# Mutating a nanobody against GTP pyrophosphokinase

Our target is a Bacillota GTP pyrophosphokinase, possibly just one domain: MSKMETEIEKIVAILHDVVEDTDTTFEDLKNMGFSMEVLSTLECLTRGEEEDYFHYIGRIKVNPLAIKVKLADLEHNMDFRRIKDITDEDIIKRTRKYKQAWDELKSSI

Our starting nanobody is: EVQLVESGGGLVQAGESLRLSCAASGSISDFDLLGWYRQPPGKQREGVAAIFIGDLISYAESVKGRFAISKANAKNTVYLQMNSLRPEDTAVYYCKVTMGKRSYWGQGTQVTVSS

The two are predicted to dock like this:
Amino acid sequence: MSKMETEIEKIVAILHDVVEDTDTTFEDLKNMGFSMEVLSTLECLTRGEEEDYFHYIGRIKVNPLAIKVKLADLEHNMDFRRIKDITDEDIIKRTRKYKQAWDELKSSI
Amino acid sequence: EVQLVESGGGLVQAGESLRLSCAASGSISDFDLLGWYRQPPGKQREGVAAIFIGDLISYAESVKGRFAISKANAKNTVYLQMNSLRPEDTAVYYCKVTMGKRSYWGQGTQVTVSS
Repeated sequence: MSKMETEIEKIVAILHDVVEDTDTTFEDLKNMGFSMEVLSTLECLTRGEEEDYFHYIGRIKVNPLAIKVKLADLEHNMDFRRIKDITDEDIIKRTRKYKQAWDELKSSI
Repeated sequence: EVQLVESGGGLVQAGESLRLSCAASGSISDFDLLGWYRQPPGKQREGVAAIFIGDLISYAESVKGRFAISKANAKNTVYLQMNSLRPEDTAVYYCKVTMGKRSYWGQGTQVTVSS
């Protein structure tokens, strides 16, 4: 479990950040020799442009590795100390959203 | 702004080797992705090899074990060593460097592998 899943989790996290933060797309990565487990997990973690956030969370629920990666991502996003000029209203709104997503993902494991 | 210049393409026989180089006009040490892509005749451009941030390296299945991507940060250069070349490796090969939301492409170098 831990060593191999940890390496796959690292790979998926790197690729997720690349897809989210750069102009590299999931299609660009499909033929780059990653395992089907990596690619299917990354696809689950890739939110569509018009996709409702909680529909997206619902898709993640079917993939245990995607759940683990998303829970780590949510934990990071709930660290509001990193966000400059964030207001109390923003904190309340984001906490509600992320806690709901967390609860939904936790209930499926 | 980064400009990329590929070199090292040419005509070779099947089974032979080529080494492609991609010289960048600026530093590539802060890359998110350094990659080689290729466009076979009449087909869409496809990924061949990449180095991602954190030194994660990937290869297309069709080139695994035959091609090797590397970089020399001191020279701002990305390399593709292509061994055991096959006619289906014939393509225009492009270098790509991605830093944040900006991607830079070279103009491409032709590789032709005859049987």

The site on the target has two characters. Helical Ile11, Ile14, Leu15, Val18 and Leu29 join loop residues Met32 and Phe34 in a hydrophobic patch. Nearby runs a polar, acidic stretch, from helical Asp17 and Asp21 into the loop of Thr22, Asp23 and Thr24. The nanobody faces the patch with CDR2, and the polar stretch with CDR1 and CDR3.

We number sequentially along each chain, without an antibody scheme, and every mutation is in the nanobody. All structures and binding effects here are a prediction model's presumably reasonable guesses, not measurements.

## Leu56Phe and Ser103Lys

Predicted binding by this variant falls far below that of the starting design. In CDR2, Leu56 nestles against the target's Ile11, Ile14, Leu15 and Phe34, while CDR3's Ser103 hydrogen-bonds to target Asp23. The variant has no reliable placement, so we cannot read its contacts. A rigid ring may crowd the patch, or lysine may be too long to replace serine's bond.

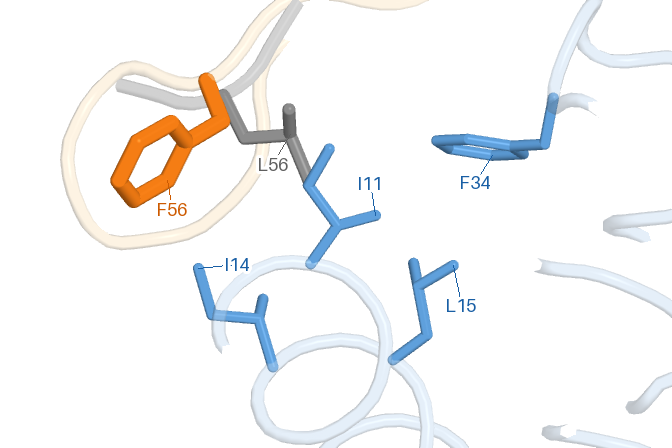
Leu56Phe, overlaid on the earlier pose near Ile11, Ile14, Leu15 and Phe34, with the old side chain gray, the new one orange and target residues blue. Throughout, dashed lines are the polar contacts of just the one model drawn; the description keeps to bonds found in a majority of the models.

## Ser58Asn and Gly100Arg

We try this pair, and binding drops sharply, per the model. CDR2's Ser58 hydrogen-bonds to the target's Met32 backbone and rests against Phe34, while CDR3's Gly100 skims target residues Asp21 to Asp23. The mutant complex is unresolved. Arginine complements those acids in charge, but perhaps not in size.

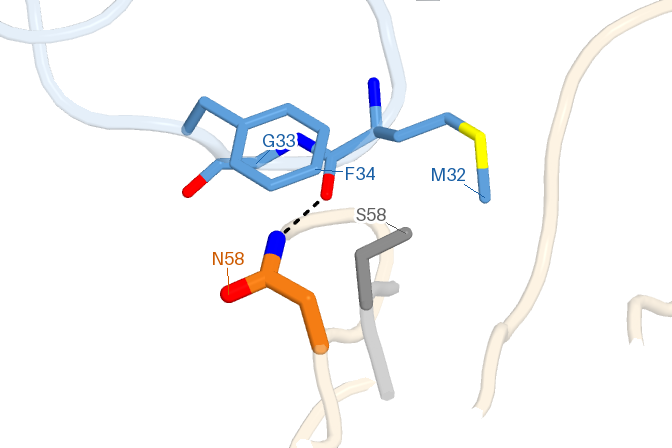
Ser58Asn beside the target's Met32, Gly33 and Phe34.

## Ser58Phe and Ser103His

With these in place, predicted binding falls steeply. Both serines use their hydroxyls to bond to the target, at Met32 and Asp23 respectively. Phenylalanine cannot make such a bond, and histidine needs different geometry. That may be why no convincing arrangement emerges.

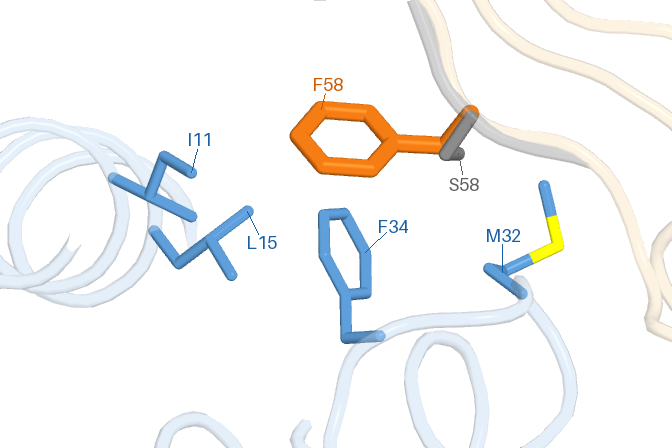
Ser58Phe, overlaid on the earlier pose near Ile11, Leu15, Met32 and Phe34.

## Phe52Ile and Ser103Lys

At first pass, this pair seems to hurt predicted binding badly. CDR2's Phe52 spreads across the target's Leu15, Val18, Leu29 and Phe34, a span isoleucine may not cover. The model cannot place the variant with confidence, and because Ser103Lys appears in an earlier setback too, we cannot single out the lost ring.

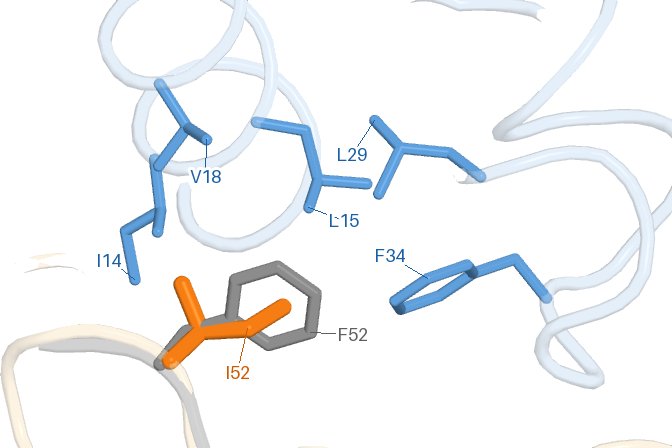
Phe52Ile, overlaid on the earlier pose near Leu15, Val18, Leu29 and Phe34.

## Thr98Val and Ser103Thr

Modelled binding by this variant trails the starting design by a wide margin. These are conservative CDR3 changes: Thr98, against the target's Thr22, trades its hydroxyl for a methyl, and Ser103, bonded to Asp23, gains a methyl. Yet the docking becomes uncertain, suggesting that this area is sensitive to small differences.

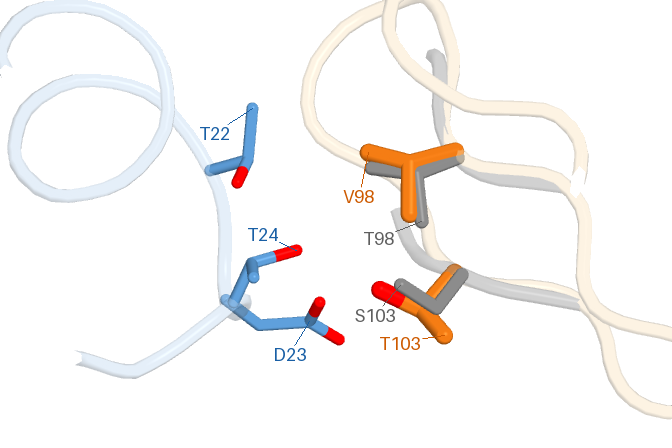
Thr98Val and Ser103Thr, overlaid on the earlier pose near Thr22, Asp23 and Thr24.

## Leu33Tyr and Gly100Asn

We try these, and computed binding drops a long way. CDR1's Leu33 only grazes the target's Thr24, and Gly100 likewise makes little contact. Both replacements are larger, but with no dependable structure for the variant, the contacts leave the loss unexplained.

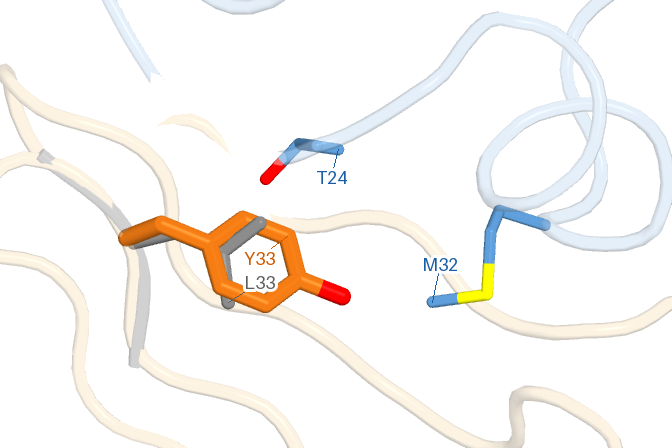
Leu33Tyr, overlaid on the earlier pose near Thr24 and Met32.

## Asp30Gly and Thr98Ala

With these in place, predicted binding rises. Position 30, in CDR1, has no stable target contact before or after, and Ala98 still lies against the target's Thr22. The gains come elsewhere: our Lys96 adds a hydrogen bond to target Thr24, and our Lys101 pairs backbone to backbone with Asp21, although our Asp32 now sits near that same acid.

A smaller side chain may let CDR3 settle closer, or shedding a negative charge may help. We carry both mutations forward.

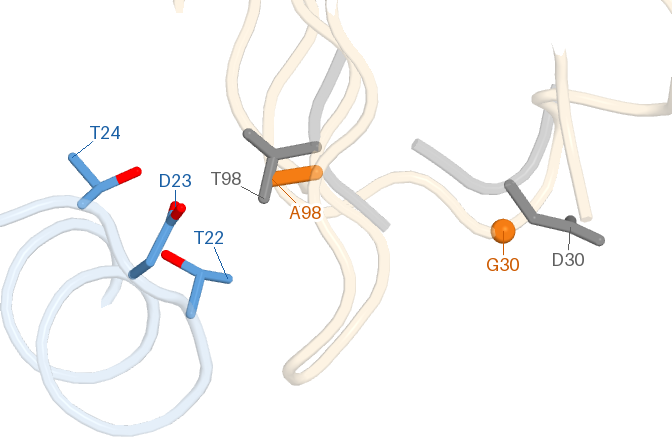
Thr98Ala and Asp30Gly, with the target's Thr22, Asp23 and Thr24.

## Ile53Leu and Lys101Gln

On a first look, these seem very damaging to predicted binding, relative to the best design so far. CDR2's Ile53 merely brushes the target's Ile14 and Val18, whereas Lys101 hydrogen-bonds to the backbones of Glu20 and Asp21. No trustworthy complex results. Losing a positive charge beside these acids is a plausible cause.

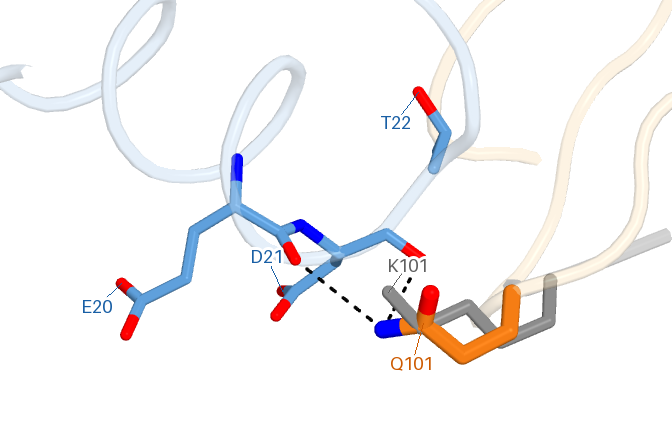
Lys101Gln beside the target's Glu20, Asp21 and Thr22.

## Lys96Leu and Gly100Arg

Expected binding by this variant lies far below that of the best design so far. Lys96 forms a salt bridge with the target's Asp23 and a hydrogen bond with Thr24, and leucine can supply neither. Arginine at the peripheral position 100 apparently cannot compensate and may itself interfere, since the model finds no settled placement.

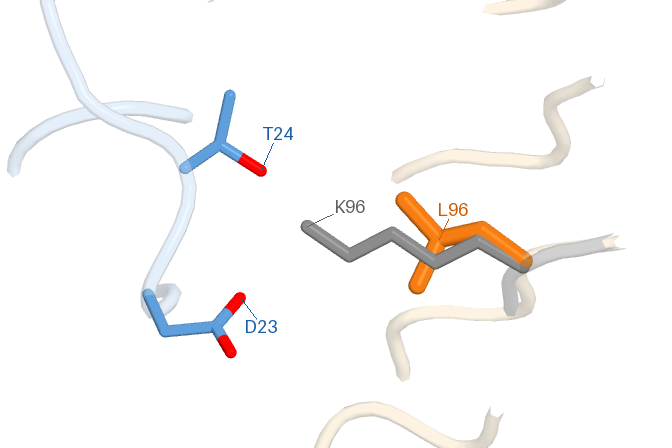
Lys96Leu, overlaid on the earlier pose near Asp23 and Thr24.

## Asp32His and Gly100Thr

We try this pair, and binding rises, per the model. CDR1's Asp32 touches the target's Thr22 but puts a negative charge near Asp21. His32 removes that repulsion and lies against Val18, Asp21 and Thr22. Thr100 only skims Asp21, and our Lys101 loses its bond to Glu20 and its packing against Asp21. Histidine looks the likelier contributor, though it is not tested alone. Both mutations stay.

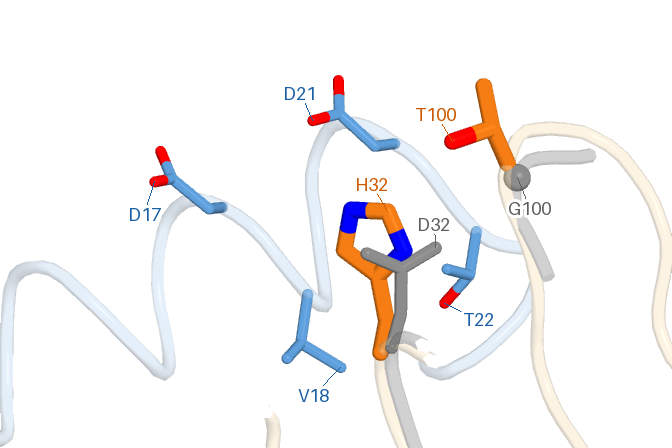
Asp32His and Gly100Thr, with the target's Asp17, Val18, Asp21 and Thr22.

## His32Asp and Met99Arg

With these in place, modelled binding falls heavily. We exchange histidine's packing for an acid that previously sat near the target's Asp21, and put arginine where CDR3's Met99 grazes Asp21 and Thr22. The binding arrangement is now unclear. Earlier designs dock with Asp32, so the arginine may share the blame.

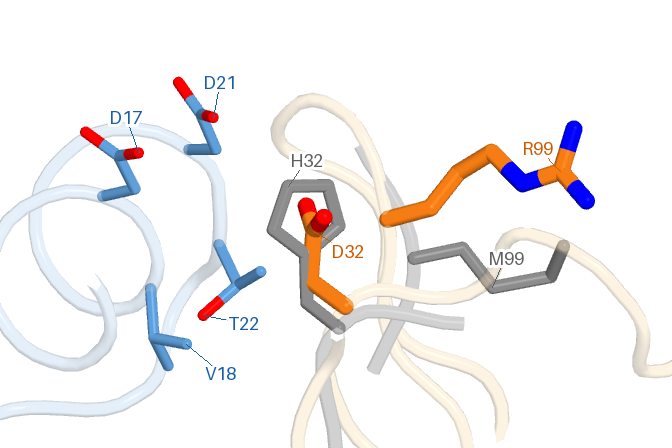
His32Asp and Met99Arg, with the target's Asp17, Val18, Asp21 and Thr22.

## Ser58Thr and Ala98Gly

At first pass, this pair seems to weaken predicted binding greatly. Ser58 here rests only on the target's Phe34; Thr58 keeps that contact, adds packing against Met32 and bonds to its backbone. Gly98, however, all but loses Thr22. Removing alanine's methyl may leave a gap or loosen CDR3, though threonine could also be costly.

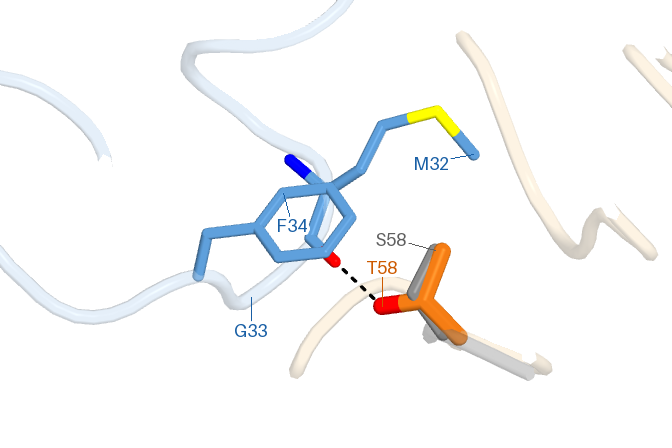
Ser58Thr beside the target's Met32, Gly33 and Phe34.

## Ala98Tyr and Lys101Ser

Predicted binding by this variant is much weaker than that of the best design so far. Tyrosine brings a large ring where alanine meets the target's Thr22. Serine could in principle keep Lys101's backbone bond to Asp21, but not its charge. Crowding or lost attraction could explain why no credible complex appears.

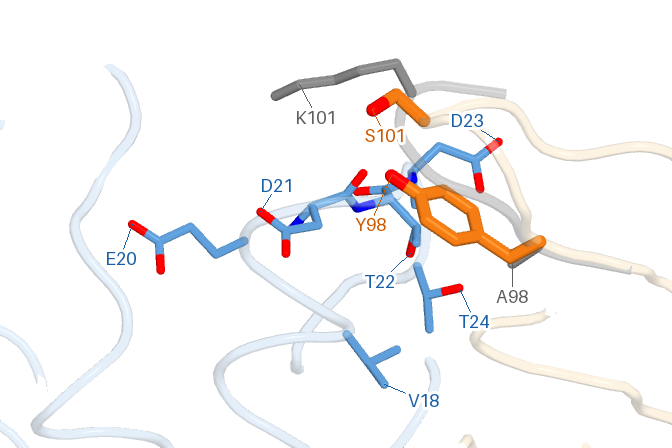
Ala98Tyr and Lys101Ser, overlaid on the earlier pose near Glu20, Asp21, Thr22 and Asp23.

## Phe52Tyr and Ile53Arg

We try these, and computed binding rises. Tyr52 keeps phenylalanine's contacts with the target's Leu15, Leu29 and Phe34, and Arg53, like isoleucine, only brushes Ile14. Our His32 shifts from Val18 to Asp17. Arginine may offer general attraction to the acidic surface, but the contacts do not really explain the gain. We keep both mutations.

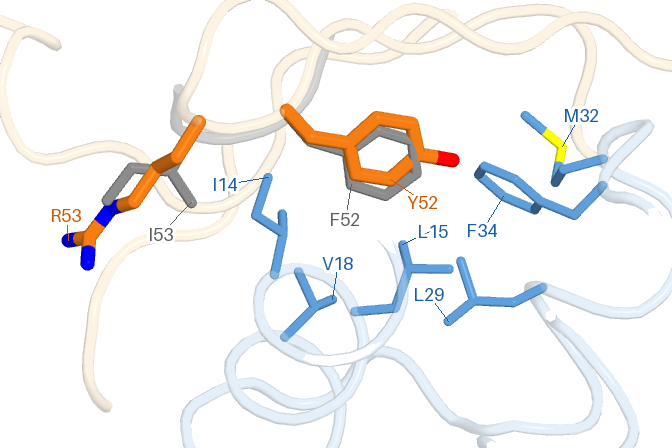
Phe52Tyr and Ile53Arg, with the target's Ile14, Leu15, Leu29 and Phe34.

## Ser58Tyr and Thr100Val

With these in place, expected binding falls sharply. Tyr58 covers the target's Met32, Gly33 and Phe34, bonding to the Gly33 backbone where serine bonds to Met32. Val100 remains marginal. Our His32 returns from Asp17 to Val18 and bonds to Asp21, while our Lys96 lets go of Thr24. The larger ring may nudge the whole nanobody, so more local contact need not mean a better fit.

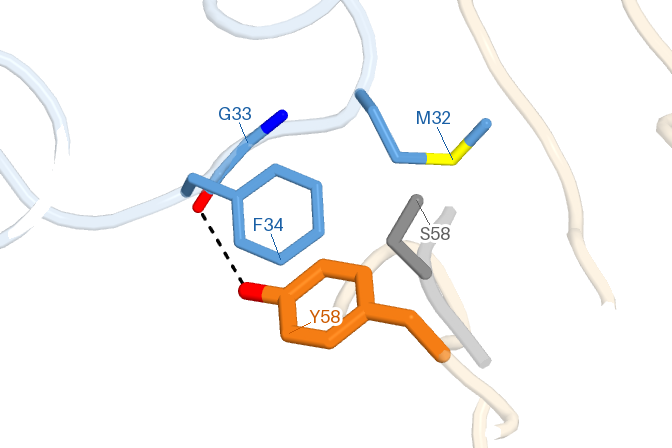
Ser58Tyr beside the target's Met32, Gly33 and Phe34.

## His32Val and Ser58Asn

On a first look, these seem to hurt predicted binding. Asn58 preserves serine's contacts. Val32 touches the target's Val18 and Thr22 but gives up Asp17 and Asp21, and our Lys101 loses its backbone bond to Asp21. Our Arg53 gains a salt bridge with Asp17, and our Tyr52 reaches Val18, apparently without making up the difference. A polar residue may suit position 32 better.

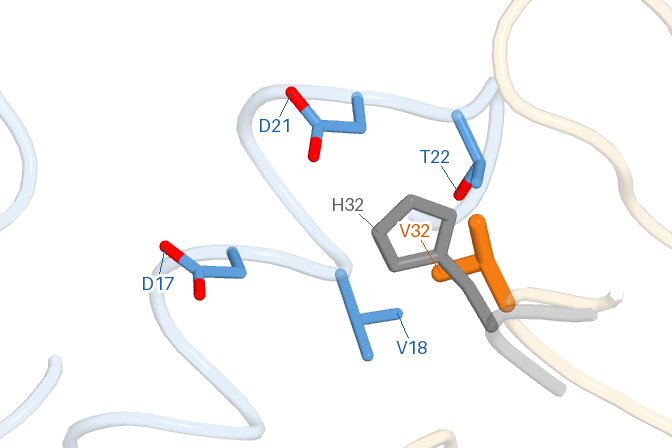
His32Val beside the target's Asp17, Val18, Asp21 and Thr22.

## His32Gln and Arg53Ala

Modelled binding by this variant resembles that of the best design so far, which we retain. Gln32 no longer reaches the target's Asp17, but hydrogen-bonds to Asp21 and still touches Thr22. Ala53 skims Ile14 just as arginine does. Unless the two effects cancel, glutamine can stand in for histidine and the arginine is dispensable.

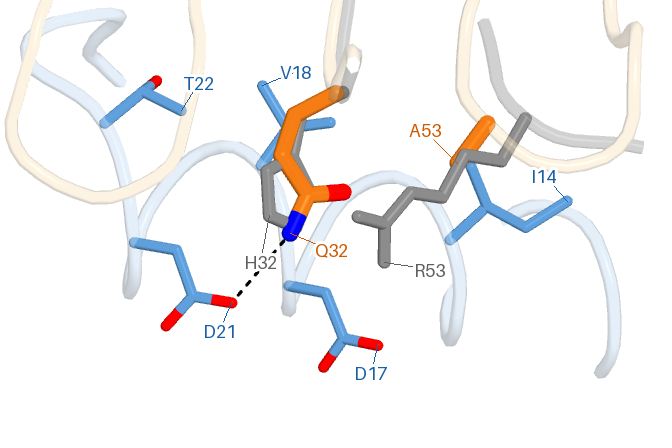
His32Gln and Arg53Ala, with the target's Ile14, Asp17, Asp21 and Thr22.

## Tyr52Trp and Ser58Thr

We try this pair, and binding drops, per the model. Thr58 matches serine's contacts. Trp52 keeps tyrosine's and extends to the target's Val18, Thr24 and Met32, but our Leu56 loses Ile14 and our Lys96 loses its bond to Thr24. The bigger ring may gain its surface at its neighbors' expense.

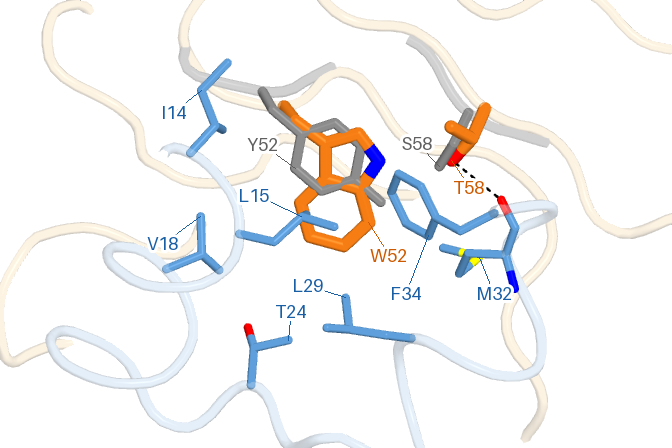
Tyr52Trp and Ser58Thr, with the target's Leu15, Val18, Thr24, Leu29, Met32 and Phe34.

## Tyr52Gln and Lys96Asn

With these in place, predicted binding falls steeply. Glutamine removes the ring from the target's Leu15, Leu29 and Phe34, and short, neutral asparagine cannot reproduce the salt bridge to Asp23. Both halves of the interface change at once, which probably explains why the model cannot seat the nanobody convincingly.

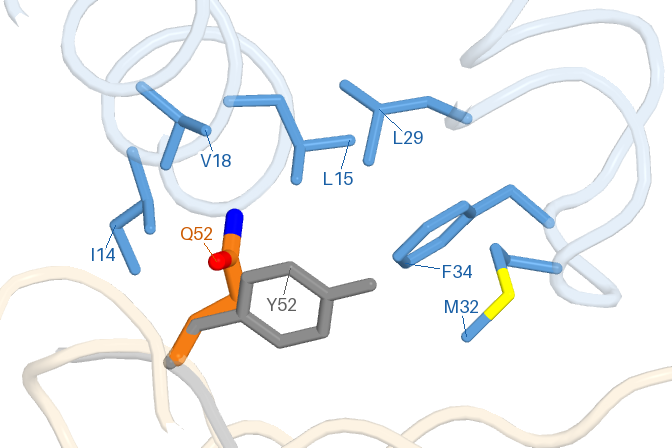
Tyr52Gln, overlaid on the earlier pose near Leu15, Leu29 and Phe34.

## What this target wants from a binder

Our best design carries Asp30Gly, Asp32His, Phe52Tyr, Ile53Arg, Thr98Ala and Gly100Thr: EVQLVESGGGLVQAGESLRLSCAASGSISGFHLLGWYRQPPGKQREGVAAIYRGDLISYAESVKGRFAISKANAKNTVYLQMNSLRPEDTAVYYCKVAMTKRSYWGQGTQVTVSS

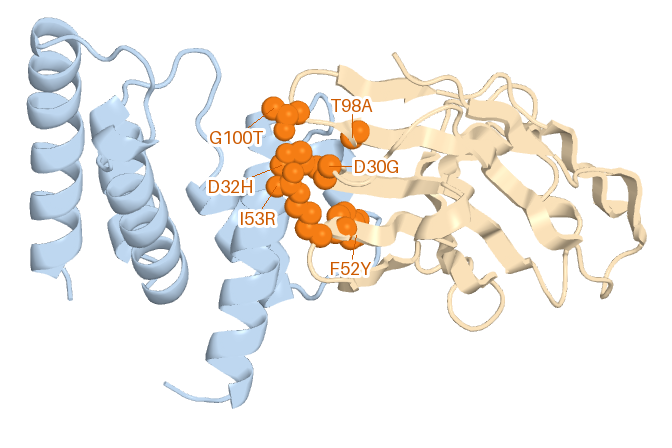
The final complex, with the target pale blue, the nanobody pale orange and side chains that differ from the start as orange spheres.

Its predicted binding is far better than the starting design's, though the modelled interface is only moderately certain. Since the mutations come in pairs, our lessons about single positions remain inferences.

On the target's hydrophobic patch, the predictions favor a single aromatic ring at nanobody position 52, covering Leu15, Leu29 and Phe34, with Leu56 against Ile11, Ile14 and Phe34. At the patch's edge, small Ser58 bonds to the target's Met32 backbone and framework Lys64 to that of Gly33. Position 53 appears more forgiving.

Along the acidic stretch, they favor keeping the nanobody's Lys96 for the target's Asp23 and Thr24, Ser103 for Asp23, and Lys101 for its backbone pairing with Asp21 and perhaps its charge. Position 98 does best with alanine against Thr22, and position 32 with a polar, non-acidic side chain such as histidine or glutamine.

They argue against an acid beside the target's Asp21, extra bulk at nanobody positions 56, 58 and 98, tryptophan or a nonaromatic residue at 52, and arginine at 99 or 100. Above all, they favor side chains that let both halves of the interface fit together.